# Side-chain swaps in a minibinder against a prolyl 4-hydroxylase domain protein

The target is a prolyl 4-hydroxylase alpha subunit domain-containing protein from Actinomycetes.

Target sequence: MVLTLDSALEERTQPFQLFRGRDLLDDGQLEQLLATMPTADVAKIAVEDPKHEKQYRMNLVDLVVLEEDAPVFPRLPAIWRDLVEELRGAGFTSWLEKSTGIELAGLKRSIGLYTHRNGDYLSVHKDKPTKAITVILYLNRDWPVEAGGQFQIFASPKAGPTEEISPVGGQLLAFPPTDKSWHAVSKIEHPEGTERITVQIEYWLDTELAGSAYRPQN

Starting binder sequence: MADVTIDISRSPDDPELFRLRQRVRGPEVAAETRELELTADEVAEVLAEVEAYRAGDRRLRGRVGYFLFRAGLDPESADFVFFVRIR

The two are predicted to dock like this:
């Protein structure tokens, strides 16, 4: 077992429903994950249209796509394969259902390894309503506050954030999309080049609409 | 309908690898570029996926389909036009 799933998540409902867990990875497990990061099938992703509402640059290793193994899967180091098998398993889904009260069994999930470099950010947005829940597992051992890369929580898209959460390893965030679920990732200012590292799990309500074209904010 | 450009060239960083750059454009789709380094066998897999799609197998169950899904498109239901360039 790579994850420690014996604690309940802390829930908040304002400005939107968000669940937070801490200490899901012990130091030894986190250290092994970081030491064996996948290096194959790392895709650089960027939005090319500067007028698009959502702006981002990131690196992504697909691990699972709608329950299908991504191309990297046969080449994953053992601890990464163990982690992915836990995250795609029924045990993780049952734990998440118990923790959140959200029905997830039978839904298809996607799992990806995301990294963000100095200068990267994710503009304020809401997730697609066809997503049942986004789960973010953080893997950074140490992360200085001045480096940015904070998960930002907003009461509205035009205000400043009401709260920021540093991407410290062993934490987990989970949140369903709602009309109020405005969030962002603040610009990373890490001149030494350390990347922000997350594993993200998405459960999808409707896979036909999972790939729908991006829409402007309501 | 989405236009998908796939540019394939030798990697500037490793002469045994190829740089594949996929770009997606459509009227309701963010213009997104995805770039990665692939072996010759992996490039062959990408090309085979595109050729299967052109021959009527609309499932796109490989790297091409994964990139389209991440761009916000359903690879099984949307229509695509592929432009493949090899340098």
């Amino acid at each position: 077992m790579v994850l420690t799933l014996d604690s309940a998540l802390e829930e908040r409902t304002q400005p939107f429903q968000l669940f937070r867990g801490r200490d899901l990875l012990d130091d030894g497990q986190l250290e092994q994950l970081l030491a064996t990061m996948p290096t194959a099938d790392v895709a650089k992703i960027a939005v090319e249209d500067p007028k698009h509402e959502k702006q981002y640059r990131m690196n992504l290793v697909d691990l699972v796509v709608l329950e299908e193994d991504a191309p990297v899967f046969p080449r994953l180091p053992a601890i990464w394969r163990d982690l992915v098998e836990e995250l795609r398993g029924a045990g993780f889904t049952s734990w998440l259902e118990k923790s959140t009260g959200i029905e997830l069994a039978g839904l298809k999930r996607s799992i990806g390894l995301y990294t963000h470099r100095n200068g990267d950010y994710l503009s304020v947005h809401k997730d697609k309503p066809t997503k049942a829940i986004t789960v973010i597992l953080y893997l950074n051992r140490d992360w200085p506050v001045e480096a940015g890369g904070q998960f930002q929580i907003f009461a509205s898209p035009k205000a400043g954030p009401t709260e920021e959460i540093s991407p410290v390893g062993g934490q987990l965030l989970a949140f369903p999309p709602t009309d109020k679920s405005w969030h962002a990732v603040s610009k990373i200012e890490h001149p030494e080049g350390t990347e922000r590292i997350t594993v993200q799990i998405e459960y999808w309500l409707d896979t036909e609409l999972a790939g729908s074209a991006y829409r402007p904010q309501n | 309908m989405a236009d998908v450009t796939i540019d394939i060239s030798r990697s500037p960083d490793d002469p045994e690898l190829f740089r594949l750059r996929q770009r997606v454009r459509g009227p309701e789709v963010a213009a997104e570029t995805r770039e990665l380094e692939l072996t010759a066998d992996e490039v062959a897999e990408v090309l085979a996926e595109v050729e299967a799609y052109r021959a009527g197998d609309r499932r796109l169950r490989g790297r091409v389909g994964y990139f389209l899904f991440r761009a916000g498109l359903d690879p099984e239901s949307a229509d695509f036009v592929f432009f493949v360039r090899i340098r």

All structures and outcomes below come from computational predictions of the complex and its interface, not from measurement.

## 1. R34F + E35N

The starting binder is the first reference. In its third strand, Arg34 lies against target Ala43 and Ile45 and forms a salt bridge with Asp62, while Glu35 pairs its backbone with target Lys44. The variant is predicted to be harmful and is dropped. It cannot be placed on the target with confidence, so its contacts are unknown. Phenylalanine cannot form the salt bridge, but either swap could be responsible.

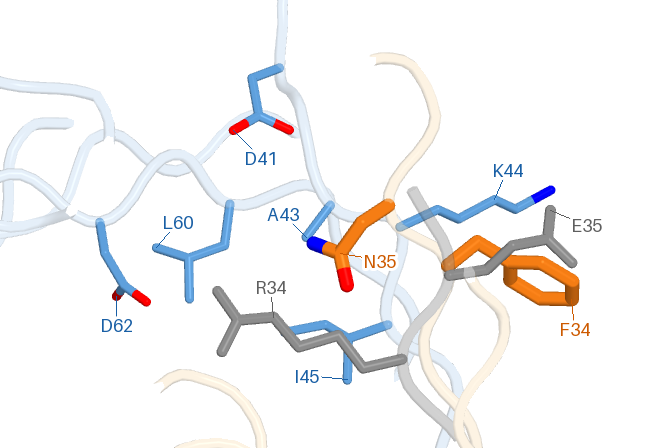
R34F + E35N near target Ala43, Lys44, Ile45 and Asp62, with old side chains in gray, new ones in orange and target residues in blue. The close-ups each come from a single predicted structure, whose polar contacts are dashed; the text follows the consensus of the predictions, so the two can differ.

## 2. R25Q + V29I + E42K + F69P

Binder Arg25 and Val29 make no lasting contact. Glu42, in the first helix, pairs with target Arg75 near the like-charged Asp41, and Phe69, in the second, rests on target Val65, Leu66 and Trp204. These swaps are predicted to be harmless but bring no gain, so the reference stays. Gln25 remains unengaged, Ile29 grazes target His52, and Lys42 gives up the salt bridge. Pro69 retains only target Val65 and Leu66, and binder Tyr66 loses a hydrogen bond. The lost contacts may be dispensable, or their loss may be offset.

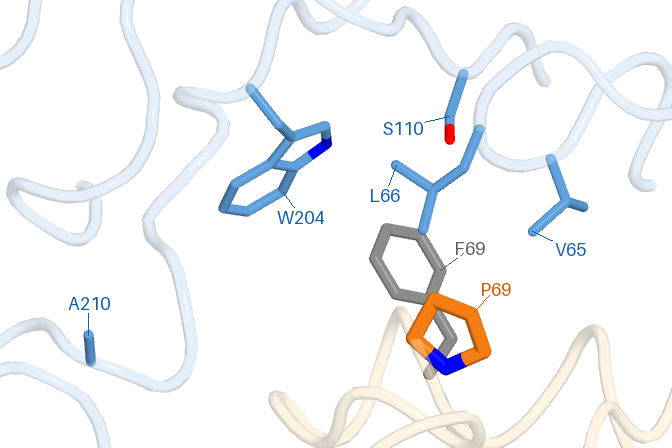
F69P beside target Val65, Leu66 and Trp204.

## 3. R25N + F80N

Neither Arg25, in the binder's second strand, nor Phe80, in a loop, touches the target consistently. The pair is predicted to be very helpful and becomes the reference. Both asparagines also lack lasting contacts, but the binder shifts, and its Ala30 leaves target His52. The contacts do not explain the gain, which may arise indirectly through the binder's fold or placement.

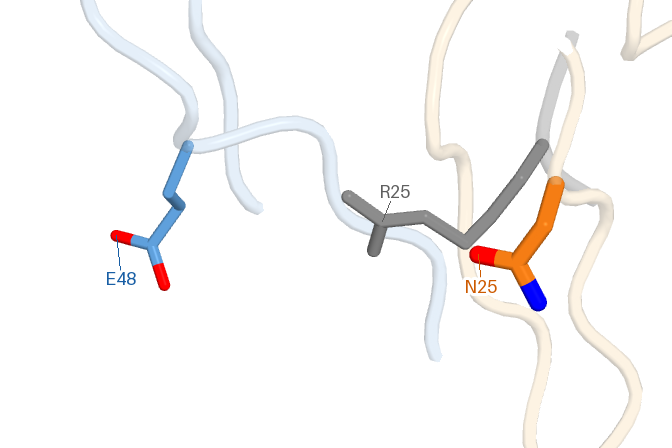
R25N shown with target Glu48.

## 4. E32V + Y66R

In the binder's third strand, Glu32 contacts target Val47 and hydrogen-bonds to Tyr56. In its second helix, Tyr66 covers target Val65, Ala70 and Pro71 and bonds to the Asp69 backbone. The prediction is strongly harmful, and both swaps are discarded. Val32 makes only glancing contacts, Arg66 forms a salt bridge with target Asp62, and binder Leu36 loses target Asp41. Arg66 may compete with binder Arg34 for Asp62, although its effect is not isolated.

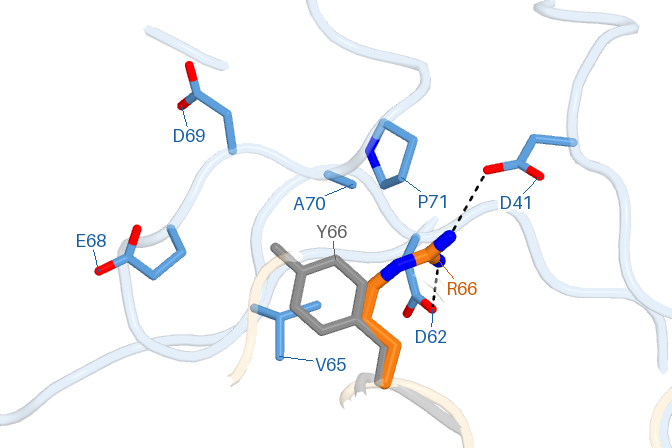
Y66R among target Asp62, Val65, Asp69, Ala70 and Pro71.

## 5. L36F

Leu36, in the binder's third strand, sits against target Asp41 and Ala43. Phenylalanine here is predicted to be neutral and is not retained. The ring preserves both contacts and adds target Val42, suggesting that the site has room for bulk without rewarding it.

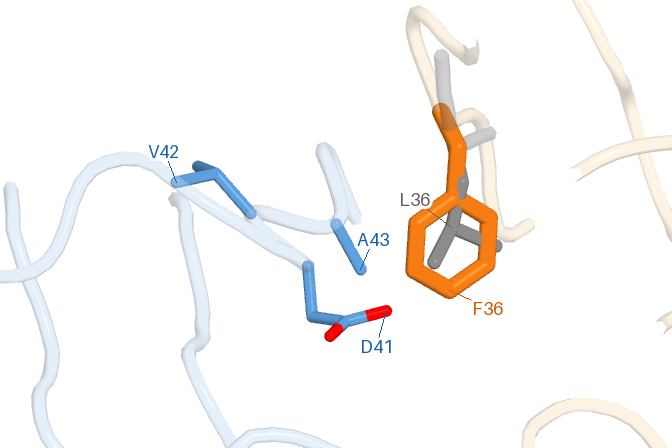
L36F beside target Asp41, Val42 and Ala43.

## 6. E28W + A31I + R34Y + R70D

In a binder loop, Glu28 has no regular partner and Ala31 skims target Ala46, Val47 and His52. Arg34 contacts target Ala43, Ile45 and Asp62, while Arg70, in the second helix, meets target Leu60 and hydrogen-bonds to Tyr114. Together the swaps are predicted to be very harmful, leaving the reference in place. Trp28 and Ile31 engage little or not at all. Tyr34 keeps the nonpolar contacts without the salt bridge, and Asp70 loses the hydrogen bond and brings negative charge close to target Asp62. Removing two arginines around this acid is a plausible cause.

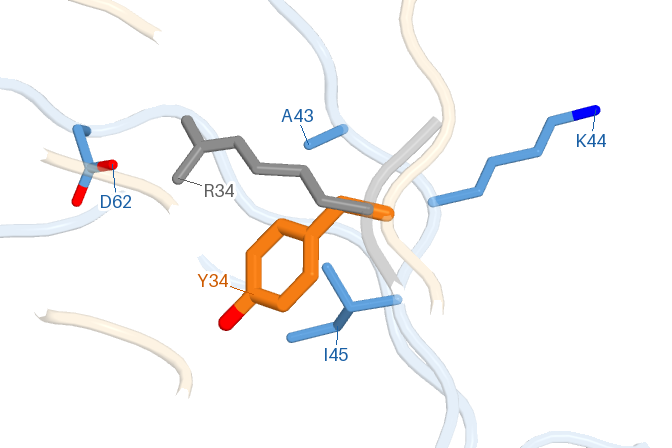
R34Y near target Ala43, Ile45 and Asp62.

## 7. Y66N

Binder Tyr66 spans target Val65, Ala70 and Pro71 and hydrogen-bonds to the Asp69 backbone. Its replacement is predicted to be helpful, giving a new reference. Asn66 touches only target Val65, so added contact cannot explain the result. A smaller, uncharged side chain may let the helix settle more comfortably.

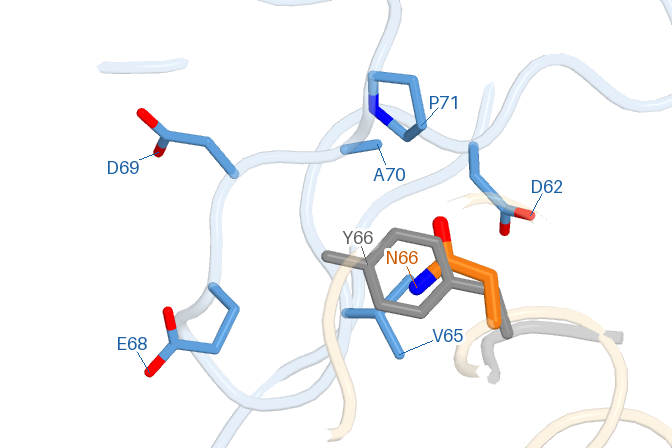
Y66N with target Val65, Asp69, Ala70 and Pro71.

## 8. R63L

Arg63, in the binder's second helix, forms a salt bridge with target Asp41 and leans on Pro71, close to the like-charged Arg75. Leucine is predicted to be severely harmful and is set aside. It keeps only the Pro71 contact, and binder Leu60, Asn66 and Phe69 lose target Leu66, Val65 and Trp204, respectively. The salt bridge probably helps position the whole helix.

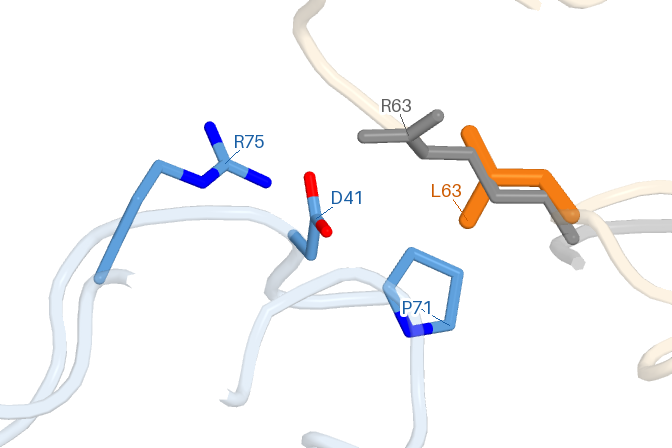
R63L near target Asp41, Pro71 and Arg75.

## 9. V29R

Binder Val29 lies in a loop, in faint contact with target His52. The swap is predicted to be harmless, with no benefit, and the reference is unchanged. Arg29 brushes target Ser212 and Tyr214, while binder Leu60 loses target Leu66. Position 29 appears too peripheral to matter much.

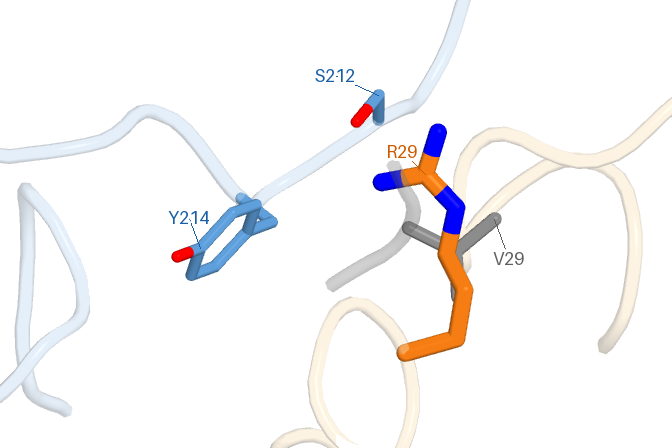
V29R beside target Ser212 and Tyr214.

## 10. L60F + G62A + N66I + F69E

In the loop before the binder's second helix, Leu60 contacts target Leu66 and Gly62 just reaches Pro71. Within that helix, Asn66 meets target Val65, and Phe69 lies against Val65, Leu66, Trp204 and Ala210. This combination is predicted to be harmful and is not kept. Phe60 turns to target Glu68, Ala62 rests on Pro71, and Ile66 adds Asp62, Ala70 and Pro71. Glu69 makes only light contacts, and binder Arg70 loses its bonds to target Tyr114 and Glu202. Charge on a nonpolar patch and the disturbance of Arg70 are both possible causes.

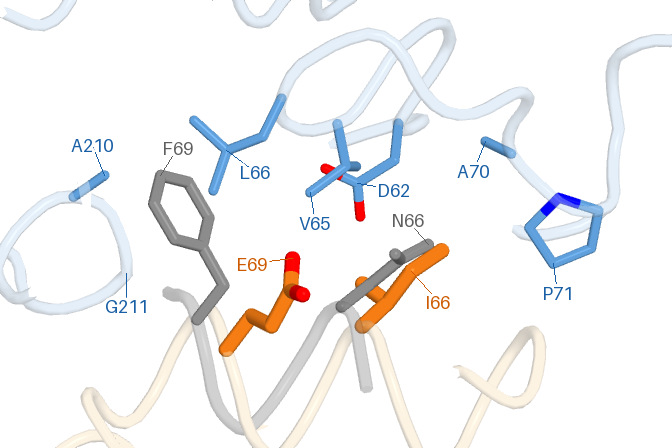
F69E + N66I near target Asp62, Val65, Leu66, Pro71 and Ala210.

## 11. A30P + E32A + L36M + R58P

Binder Ala30 rests on target Tyr214, Glu32 engages Val47 and Tyr56, and Leu36 contacts Asp41 and Ala43. Arg58, in a binder loop, has no consistent partner. The set is predicted to be helpful and is carried forward as the reference. Pro30 lies against target Val47 and His52, Ala32 gives up the Tyr56 hydrogen bond, Met36 keeps leucine's partners, and Pro58 stays unengaged. Binder Ala31 gains a hydrogen bond from its backbone to target Asp49, and binder Arg61 gains one to the backbone of target Val65. The prolines may steady their loops, but no swap can be credited alone.

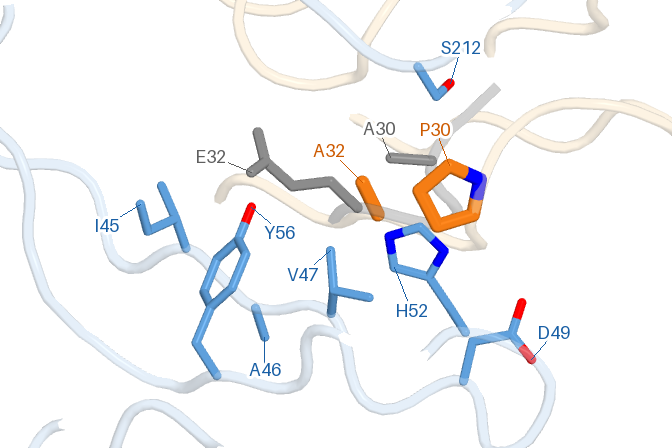
A30P + E32A near target Val47, Asp49, His52 and Tyr56.

## 12. E42D + F69T

Binder Glu42 pairs with target Arg75, while Phe69 covers target Val65, Leu66, Ser110, Trp204 and Ala210. A neutral effect is predicted, so the reference stands. Asp42 preserves the salt bridge, and Thr69 keeps only Val65 and Leu66. Binder Arg70 gains a backbone hydrogen bond with target Ser212, while binder Ala31 loses target Asp49. As with proline, the aromatic ring at position 69 seems optional.

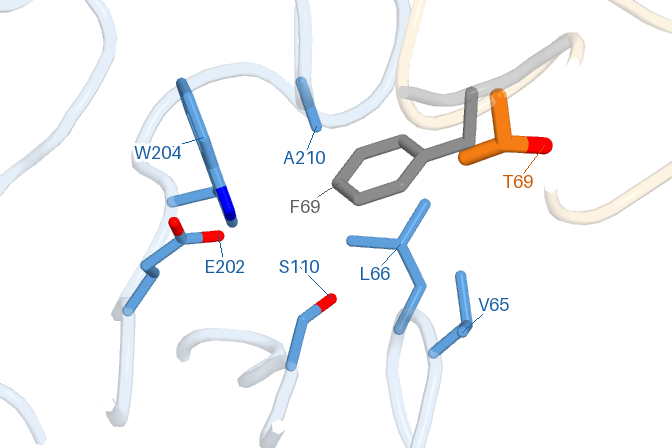
F69T among target Val65, Leu66, Ser110, Trp204 and Ala210.

## 13. R63Y

Binder Arg63 still forms its salt bridge with target Asp41, beside Pro71 and Arg75. Tyrosine is predicted to be harmful and is not adopted. It contacts Pro71 and hydrogen-bonds to both Asp41 and Arg75. These bonds may explain why the penalty is milder than with leucine, yet they apparently cannot replace the charge pair.

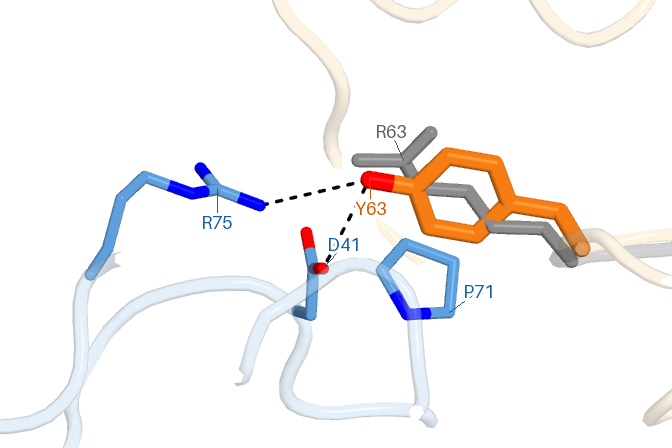
R63Y with target Asp41, Pro71 and Arg75.

## 14. M1I + R70P

Binder Met1 makes no lasting contact. Arg70 lies against target Leu60, forms salt bridges with Asp62 and Glu202, and hydrogen-bonds to Tyr114. The variant is predicted to be highly harmful and is abandoned. No reliable binding arrangement emerges. Pro70 is the likelier cause, since it removes the charge and may distort the helix.

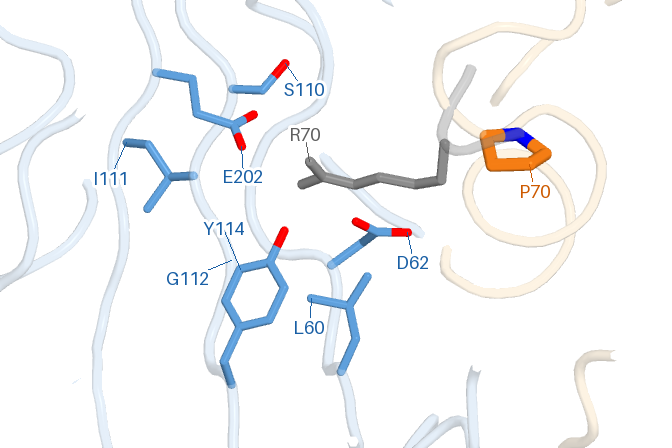
R70P laid onto the reference's pose, near target Leu60, Asp62, Tyr114 and Glu202.

## 15. T33L + E42T

Thr33, in the binder's third strand, pairs its backbone with target Ala46, and Glu42 forms a salt bridge with target Arg75. These swaps are predicted to be very harmful, and the reference is retained. Leu33 keeps the backbone bond, but Thr42 disengages, the binder shifts, and its Arg61 loses target Glu68. Because variant 2 tolerates losing the same salt bridge, that loss alone is an unconvincing explanation. Replacing the strand-favoring threonine may contribute.

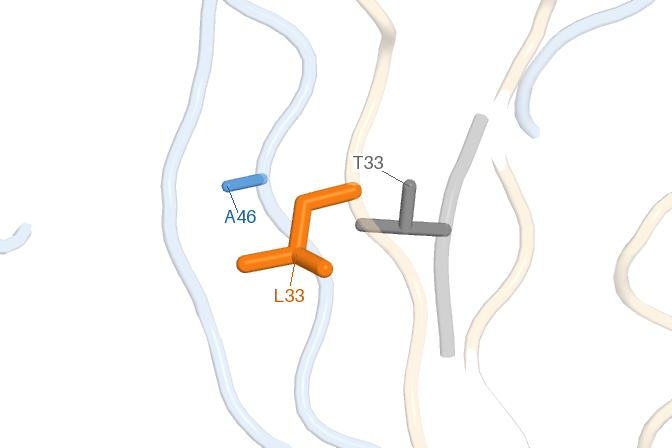
T33L beside target Ala46.

## The final design and what the target favors

Variant 11 is the best overall, carrying R25N + A30P + E32A + L36M + R58P + Y66N + F80N. It is predicted to be far better than the starting binder, with a confidently modelled interface.

Final binder sequence: MADVTIDISRSPDDPELFRLRQRVNGPEVPAATREMELTADEVAEVLAEVEAYRAGDPRLRGRVGNFLFRAGLDPESADNVFFVRIR

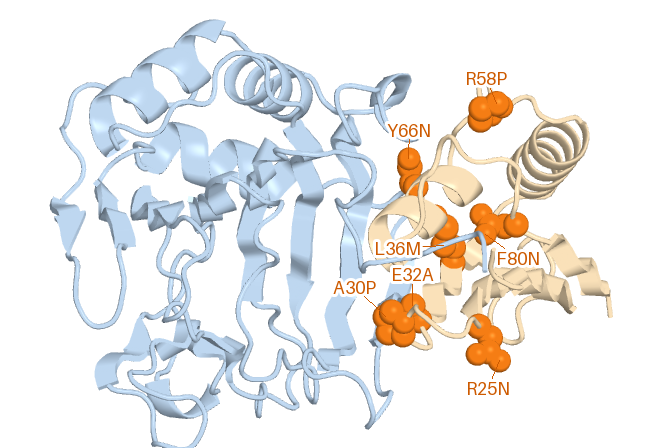
The final complex, with the target in pale blue, the binder in pale orange and side chains that differ from the start as orange spheres.

The predictions favor a binder strand that pairs with target Lys44 and Ala46 through positions 35 and 33, supported by arginines facing the target's acids. The clearest case is binder Arg63 at target Asp41, where leucine and tyrosine both fall short. Binder Arg34 at target Asp62, and Arg70 at Asp62 and Glu202, also appear important, although each is changed only alongside other swaps.

At binder position 66, small, neutral asparagine is preferred to tyrosine despite touching less. Position 36 accepts several hydrophobic side chains, and position 69 tolerates smaller uncharged ones that still reach target Val65 and Leu66. Pro30 and Ala32 belong to a favorable combination, as do Asn25 and Asn80, which make no lasting target contact.

The predictions argue against removing the three arginines and, more tentatively, against acids at binder positions 69 and 70, another arginine at 66, proline at 70, or leucine at 33.